# A minibinder on the strand edge of a phage connector protein

The starting design is an 86-residue minibinder that lays a strand and a helix against the phage gp6-like head-tail connector protein from Comamonas.

Target sequence: MIAQYLGDEPLTLAEVKLQCRVDGEEEDAYFEGVLIPAARALAEEVSGSAIRKGRYIEQASDAGHSVLACGGVIEVESVTVNGDAVPFVVAQSGRRTLVQASGFVGKAAQITYTAGIDITTHAGVRAWMLLVVAWLYANRELMGQREGAKAPPHISVALLSSINVQPGF

Starting design: MSKKEKALEILEEILEYFLENKDKGGEIAIITVFVDGKRWNLILDFEKEKVFISRKDSSKIDEYDLEKLDNKEIMKLFRKLVKKDN

Co-folded model of the target and the binder:
Amino acid sequence: MIAQYLGDEPLTLAEVKLQCRVDGEEEDAYFEGVLIPAARALAEEVSGSAIRKGRYIEQASDAGHSVLACGGVIEVESVTVNGDAVPFVVAQSGRRTLVQASGFVGKAAQITYTAGIDITTHAGVRAWMLLVVAWLYANRELMGQREGAKAPPHISVALLSSINVQPGF
Amino acid sequence: MSKKEKALEILEEILEYFLENKDKGGEIAIITVFVDGKRWNLILDFEKEKVFISRKDSSKIDEYDLEKLDNKEIMKLFRKLVKKDN
């Protein structure tokens, strides 16, 4: 669960307005407050990876073997059992993150970590989110007229593949 | 058992797992461990058959041939590097 965002949204107001061919400032709050966060949150949900840098607090049922819920983990800051910091090791492969405190097998733990993939080297991810913003913008007037107006139906999730979390461990 | 010794035990268990199951770790596994207040990275690069060991905040990287080492030998090298860093 996100505890605190540490970085800005990955999309800028200027680039989304260019994508949507919007010249005025009348809808800036809508882009910034609704569409940009929605597209980013959807990319995070679909890929399984964090994009907007943040600090997460995750409850784990077994400190001895905990696979973290999101990919793009930058650093595991602490593992606590019963409020006490415990030794742990982190292993990462294929966007998956394993946290292991084997002295505490079967014990509930709180894991605090930072996550967020820097998408400057992932052009497909940026393109995907821009297309989602454009789709949501173009369809905002029709949202109340049709059942099932939801995520964009034809934007290829292959554009997110470079940040996808693979199953494993 | 000290926090250091516990962390090193966990590290050896994770190393053994990836060395015995390299197909499950993909081409590269990056292992981070906290020892004596410092963060260390061990990288198992199965494509290049290399082990890289570094302290996270250091530009120095120690490189070894993975083909020549088992998990116990990697632990011996890591313990030596940890001692040298102190």

All structures and binding changes described here come from computation, and none has been checked by experiment.

The binder's first strand pairs with a target strand, I30 and T32 making backbone hydrogen bonds with target Q92 and V90. Nearby, G25 and I28 form backbone hydrogen bonds to target S93. From the second strand, R39 makes a salt bridge with target E75.

Along the first helix, K3 and K6 rest on target P87, I10 and I14 cover target V89 and Q100, E13 hydrogen-bonds to target S102, and F18 meets target A91 and F169. Each step makes one mutation in the incumbent, the best design so far.

## The paired strand and its neighbours

Step 1. Is I30G likely to hurt the interaction with the target?

Result: Yes, it is predicted to hurt. I30 pairs with the backbone of target Q92, whereas the glycine variant cannot be placed reliably on the target. Glycine can make the same backbone bond, so the likely cost is a more flexible strand.

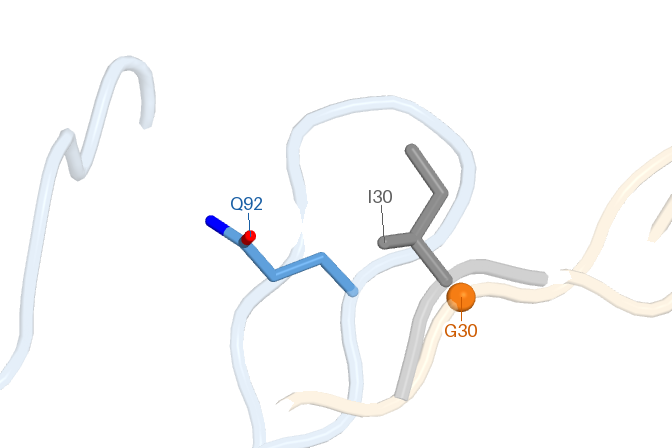
I30G laid onto the earlier design's pose near target Q92, with the old side chain gray, the new residue orange and target residues blue. The close-ups each come from a single predicted structure, whose polar contacts are dashed; a bond that most other predictions lack is treated as absent in the text.

Step 2. Compare R39M with the incumbent: which is predicted to bind more tightly?

Result: The incumbent. Methionine is long but uncharged, so it cannot keep arginine's salt bridge with target E75, and no dependable complex emerges. The charge pair probably helps anchor the second strand.

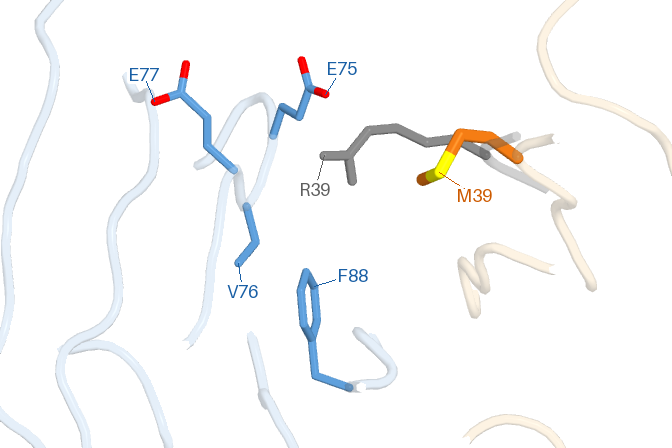
R39M with target E75, V76, E77 and F88.

Step 3. True or false: T32I would boost the binder's predicted affinity.

Result: False; computed affinity goes down. T32 pairs with target V90 through the backbone, and with isoleucine the binder's placement becomes uncertain. Both residues suit strands, so threonine's hydroxyl or smaller size may matter, though the contacts do not show how.

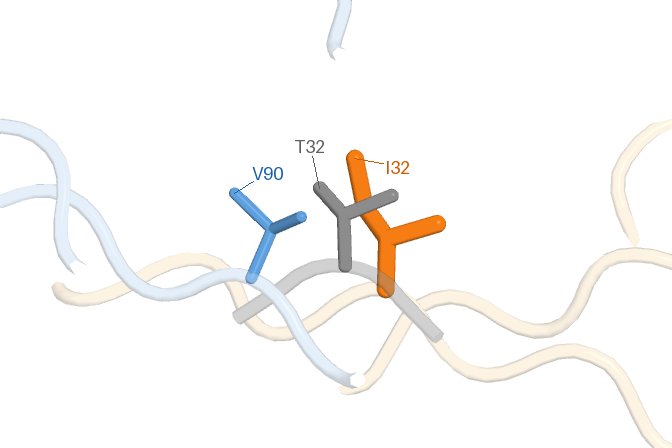
T32I beside target V90.

Step 4. Would I31M be a stronger or a weaker candidate for binding?

Result: Weaker, by prediction. I31, in the first strand, only grazes target V89, V90 and A91, yet the methionine variant finds no clear fit. A flexible, unbranched side chain may support the strand less well.

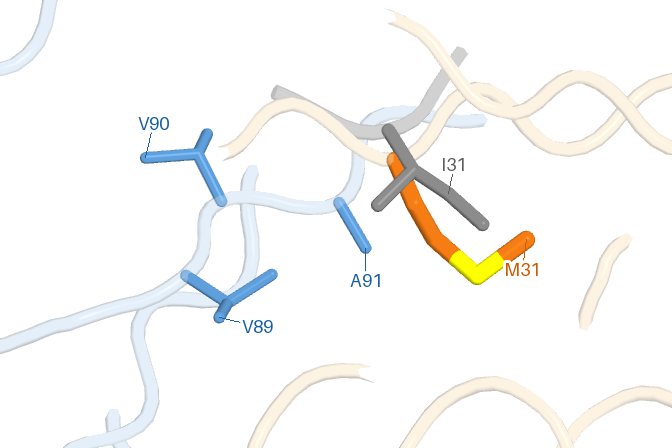
I31M with target V89, V90 and A91.

## Where helix and strand meet the target

Step 5. I'm deciding whether to order I10K. Is it expected to bind better or worse than the incumbent?

Result: Worse; predicted binding drops. From the first helix, I10 presses against target V89, Q100 and A101, while the lysine variant has no trustworthy pose. Burying a charge on this largely nonpolar patch is probably costly.

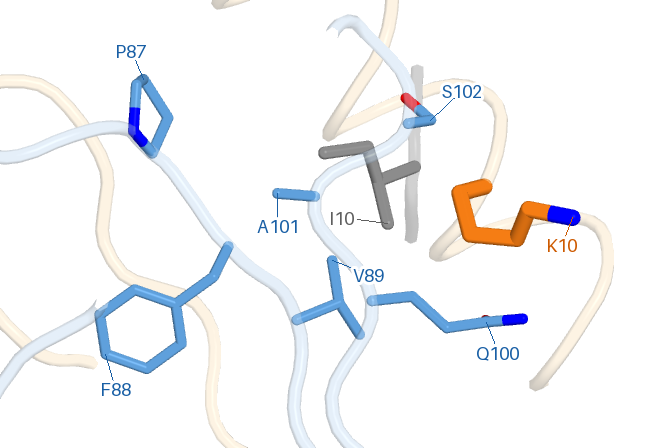
I10K among target P87, F88, V89, Q100, A101 and S102.

Step 6. Is I31T likely to harm the interaction?

Result: Yes, the prediction is that it does. The light contacts of I31 with target V89, V90 and A91 give way to an uncertain arrangement. Threonine keeps the branch next to the backbone but is smaller and polar, suggesting that branching alone is insufficient.

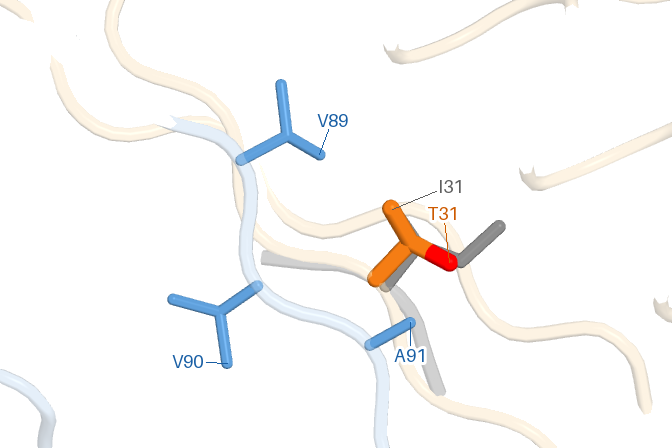
I31T with target V89, V90 and A91.

Step 7. Which is modelled to bind more tightly, A7D or the incumbent?

Result: The incumbent. A7, on the first helix, brushes target P87 and V89, and the aspartate variant cannot be positioned with confidence. A carboxylate would plausibly shed water beside these nonpolar residues without gaining a partner.

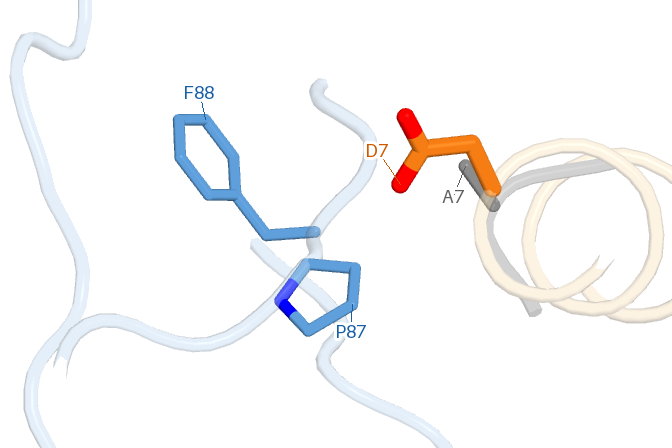
A7D near target P87 and F88.

Step 8. True or false: I31V would raise predicted affinity.

Result: False; it falls. Valine is just one carbon smaller, yet the strand's position beside target V89, V90 and A91 is again in doubt. With methionine, threonine and valine all worse, isoleucine's exact shape seems to matter, perhaps for the binder's own packing, since its faint target contacts explain little.

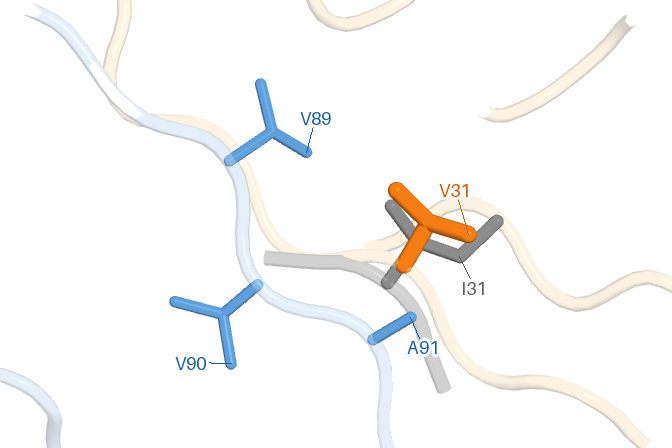
I31V with target V89, V90 and A91.

Step 9. Would K3H make a stronger or a weaker candidate?

Result: Neither; it is predicted to be about equivalent. K3 lies against target P87 at the start of the helix. The histidine variant yields no reliable pose, so contacts cannot explain the tie. The starting design remains the incumbent.

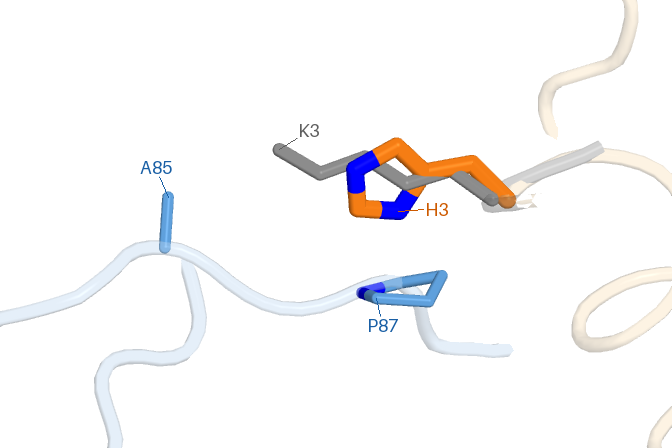
K3H near target A85 and P87.

## The ends of the strand pairing

Step 10. Suppose I order A29D. Should I expect better or worse binding than the incumbent's?

Result: Better; predicted binding improves, and A29D is carried forward. A29, in the first strand, scarcely reaches target Q92 and S93, whereas aspartate hydrogen-bonds to that serine. A carboxylate suits a hydroxyl partner, which may explain the gain.

The surroundings shift too. G26 replaces G25 and I28 in backbone bonding to target S93, E13 switches from target S102 to Q100, and L11 settles against target V89.

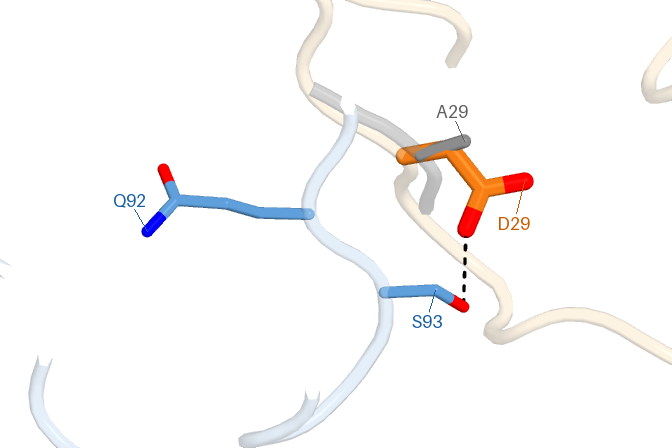
A29D with target Q92 and S93.

Step 11. Is F34V likely to hurt the interaction?

Result: No, it is predicted to help greatly, and F34V joins A29D in the incumbent. F34 has no lasting target contact, but V34 both rests against target F88 and hydrogen-bonds with it, backbone to backbone. Compact, strand-favoring valine probably lets the pairing extend where a bulky ring obstructs it.

V35 also gains contact with target P87, and R39 hydrogen-bonds to the backbone of target V76 and E77. In exchange, K6, L11 and E13 give up their contacts with target P87, V89 and Q100, respectively.

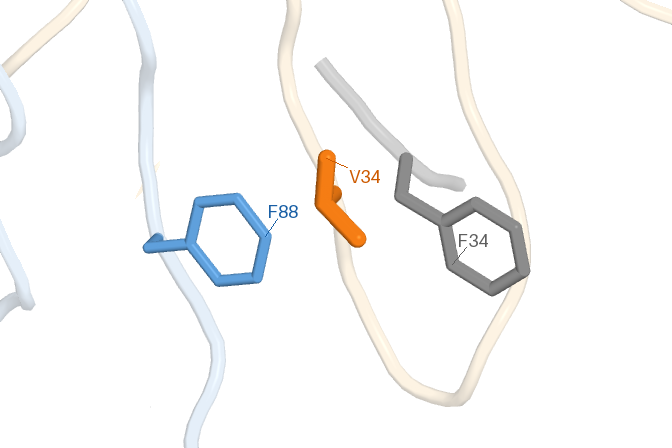
F34V beside target F88.

Step 12. Compare K56H with the incumbent: which is computed to bind more tightly?

Result: The incumbent, by a wide margin. K56 reaches from a loop to form a salt bridge with target E75, while the shorter, mostly neutral histidine makes no stable contact. V34 and V35 lose their hold on target F88 and P87, although the helix contacts given up in step 11 return. The salt bridge may therefore help keep this end of the pairing closed.

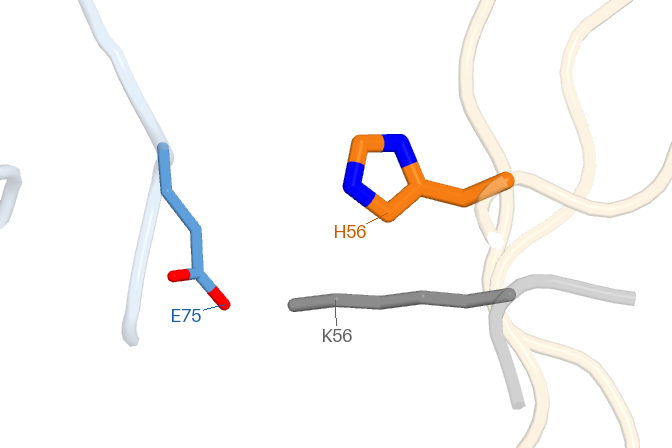
K56H with target E75.

## The helix face

Step 13. True or false: L11A would boost predicted affinity.

Result: True, computed affinity goes up, and the incumbent becomes L11A/A29D/F34V. Leucine and alanine both merely skim target V89 here, so the contacts do not explain the gain. Alanine's small size and preference for helices might help the helix settle.

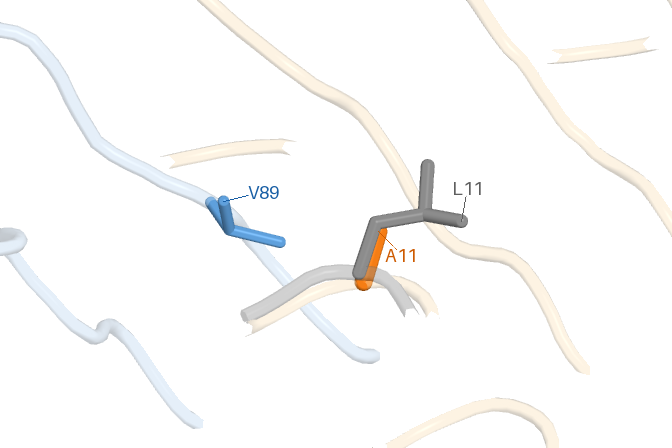
L11A beside target V89.

Step 14. Would F18L be a stronger or a weaker candidate?

Result: Neither; the prediction is about level, and F18 stays. Its ring lies against target A91, S93 and F169, while leucine only brushes the latter two. The binder's Y17 gains contact with target F169, which may compensate.

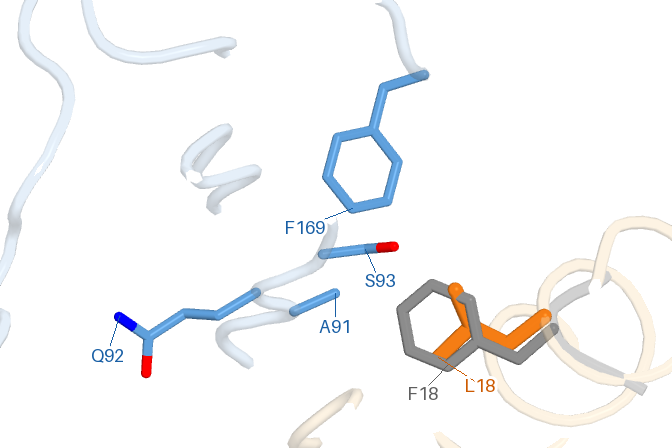
F18L with target A91, Q92, S93 and F169.

Step 15. I'm considering K3M. Is it predicted to bind better or worse than the incumbent?

Result: Neither, it is about the same, so K3 stays. Methionine leans on target P87 just as lysine does. Together with the histidine tie, this suggests that the position does not depend on a positive charge.

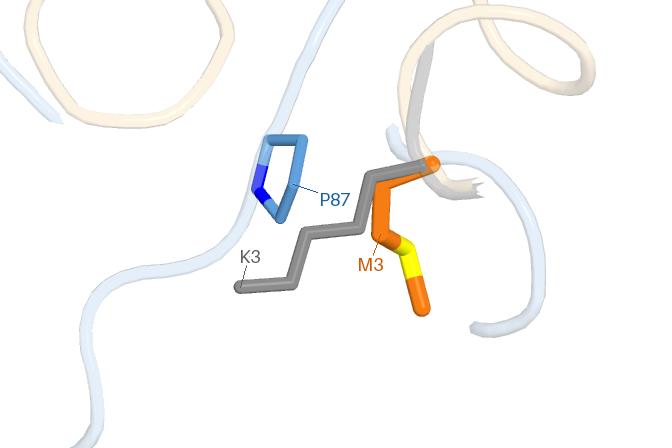
K3M beside target P87.

## The strands and an adjoining loop

Step 16. Is V34W likely to hurt the interaction?

Result: Yes, the predicted loss is large. V34 holds target F88 through packing and a backbone bond, while the tryptophan variant has no convincing placement. Phenylalanine also fares far worse than valine here, so large aromatic rings probably keep the strands apart.

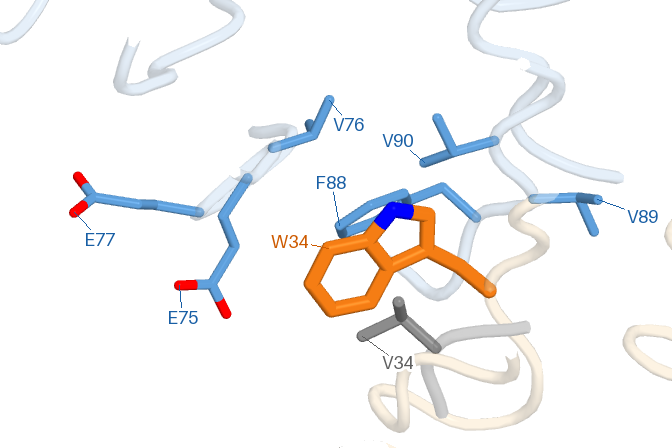
V34W laid onto the earlier design's pose, with target E75, V76, E77, F88, V89 and V90.

Step 17. Which is predicted to bind more tightly, R39P or the incumbent?

Result: The incumbent, by far. R39 lies along target E75, forms a salt bridge with it and hydrogen-bonds to the backbone of target V76 and E77. With proline, the complex cannot be modelled confidently. Proline offers neither charge nor hydrogen-bond donors, and it may also distort the second strand.

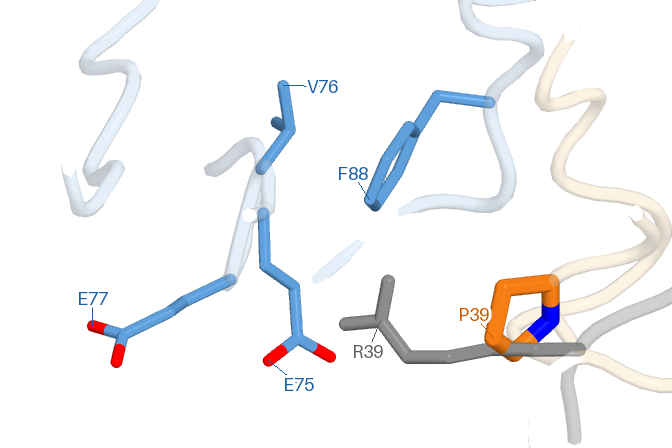
R39P laid onto the earlier design's pose, with target E75, V76, E77 and F88.

Step 18. True or false: E27R would increase predicted affinity.

Result: False; it stays about level, and E27 is kept. Neither side chain makes a persistent target contact from this loop, which is probably why reversing the charge matters so little.

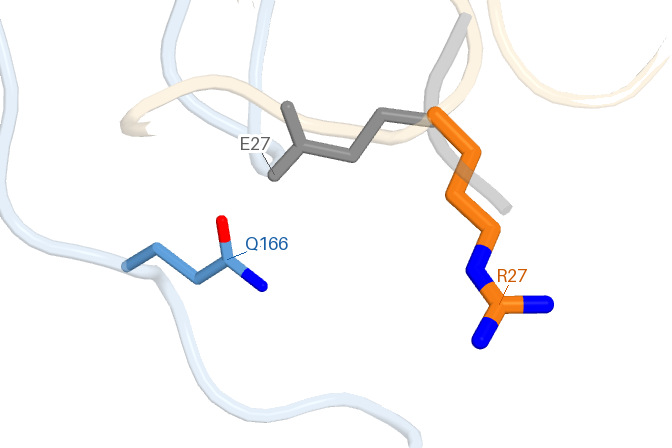
E27R with target Q166.

## What this target wants

The best design in the series is L11A/A29D/F34V. It is predicted to bind far better than the start, and its interface is modelled with confidence.

Final design: MSKKEKALEIAEEILEYFLENKDKGGEIDIITVVVDGKRWNLILDFEKEKVFISRKDSSKIDEYDLEKLDNKEIMKLFRKLVKKDN

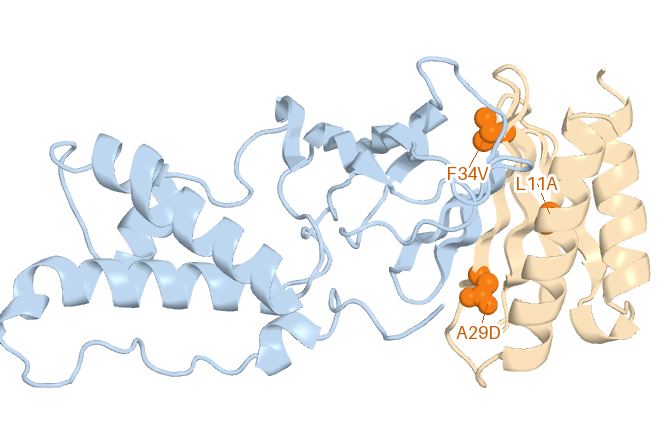
The final complex, with the target pale blue, the binder pale orange and the side chains of L11A/A29D/F34V as orange spheres.

The predictions favor a binder strand that pairs with target Q92, V90 and F88 through I30, T32 and V34. The preferred side chains here branch next to the backbone but are not interchangeable: isoleucine at 30 and 31, threonine at 32 and valine at 34. Polar contacts flank the pairing, with D29 bonding to target S93 at one end and long, positive side chains at binder positions 39 and 56 favored near target E75 at the other.

On the helix, the predictions favor nonpolar I10 over target V89, with alanine at 7 and 11, while I14 and F18 cover target A91. Binder positions 3, 18 and 27 tolerate the replacements tried. The changes they disfavor are glycine at 30, large rings at 34, proline at 39, loss of the positive charges near target E75, and aspartate at 7 or lysine at 10, which bring charge to the target's nonpolar patch.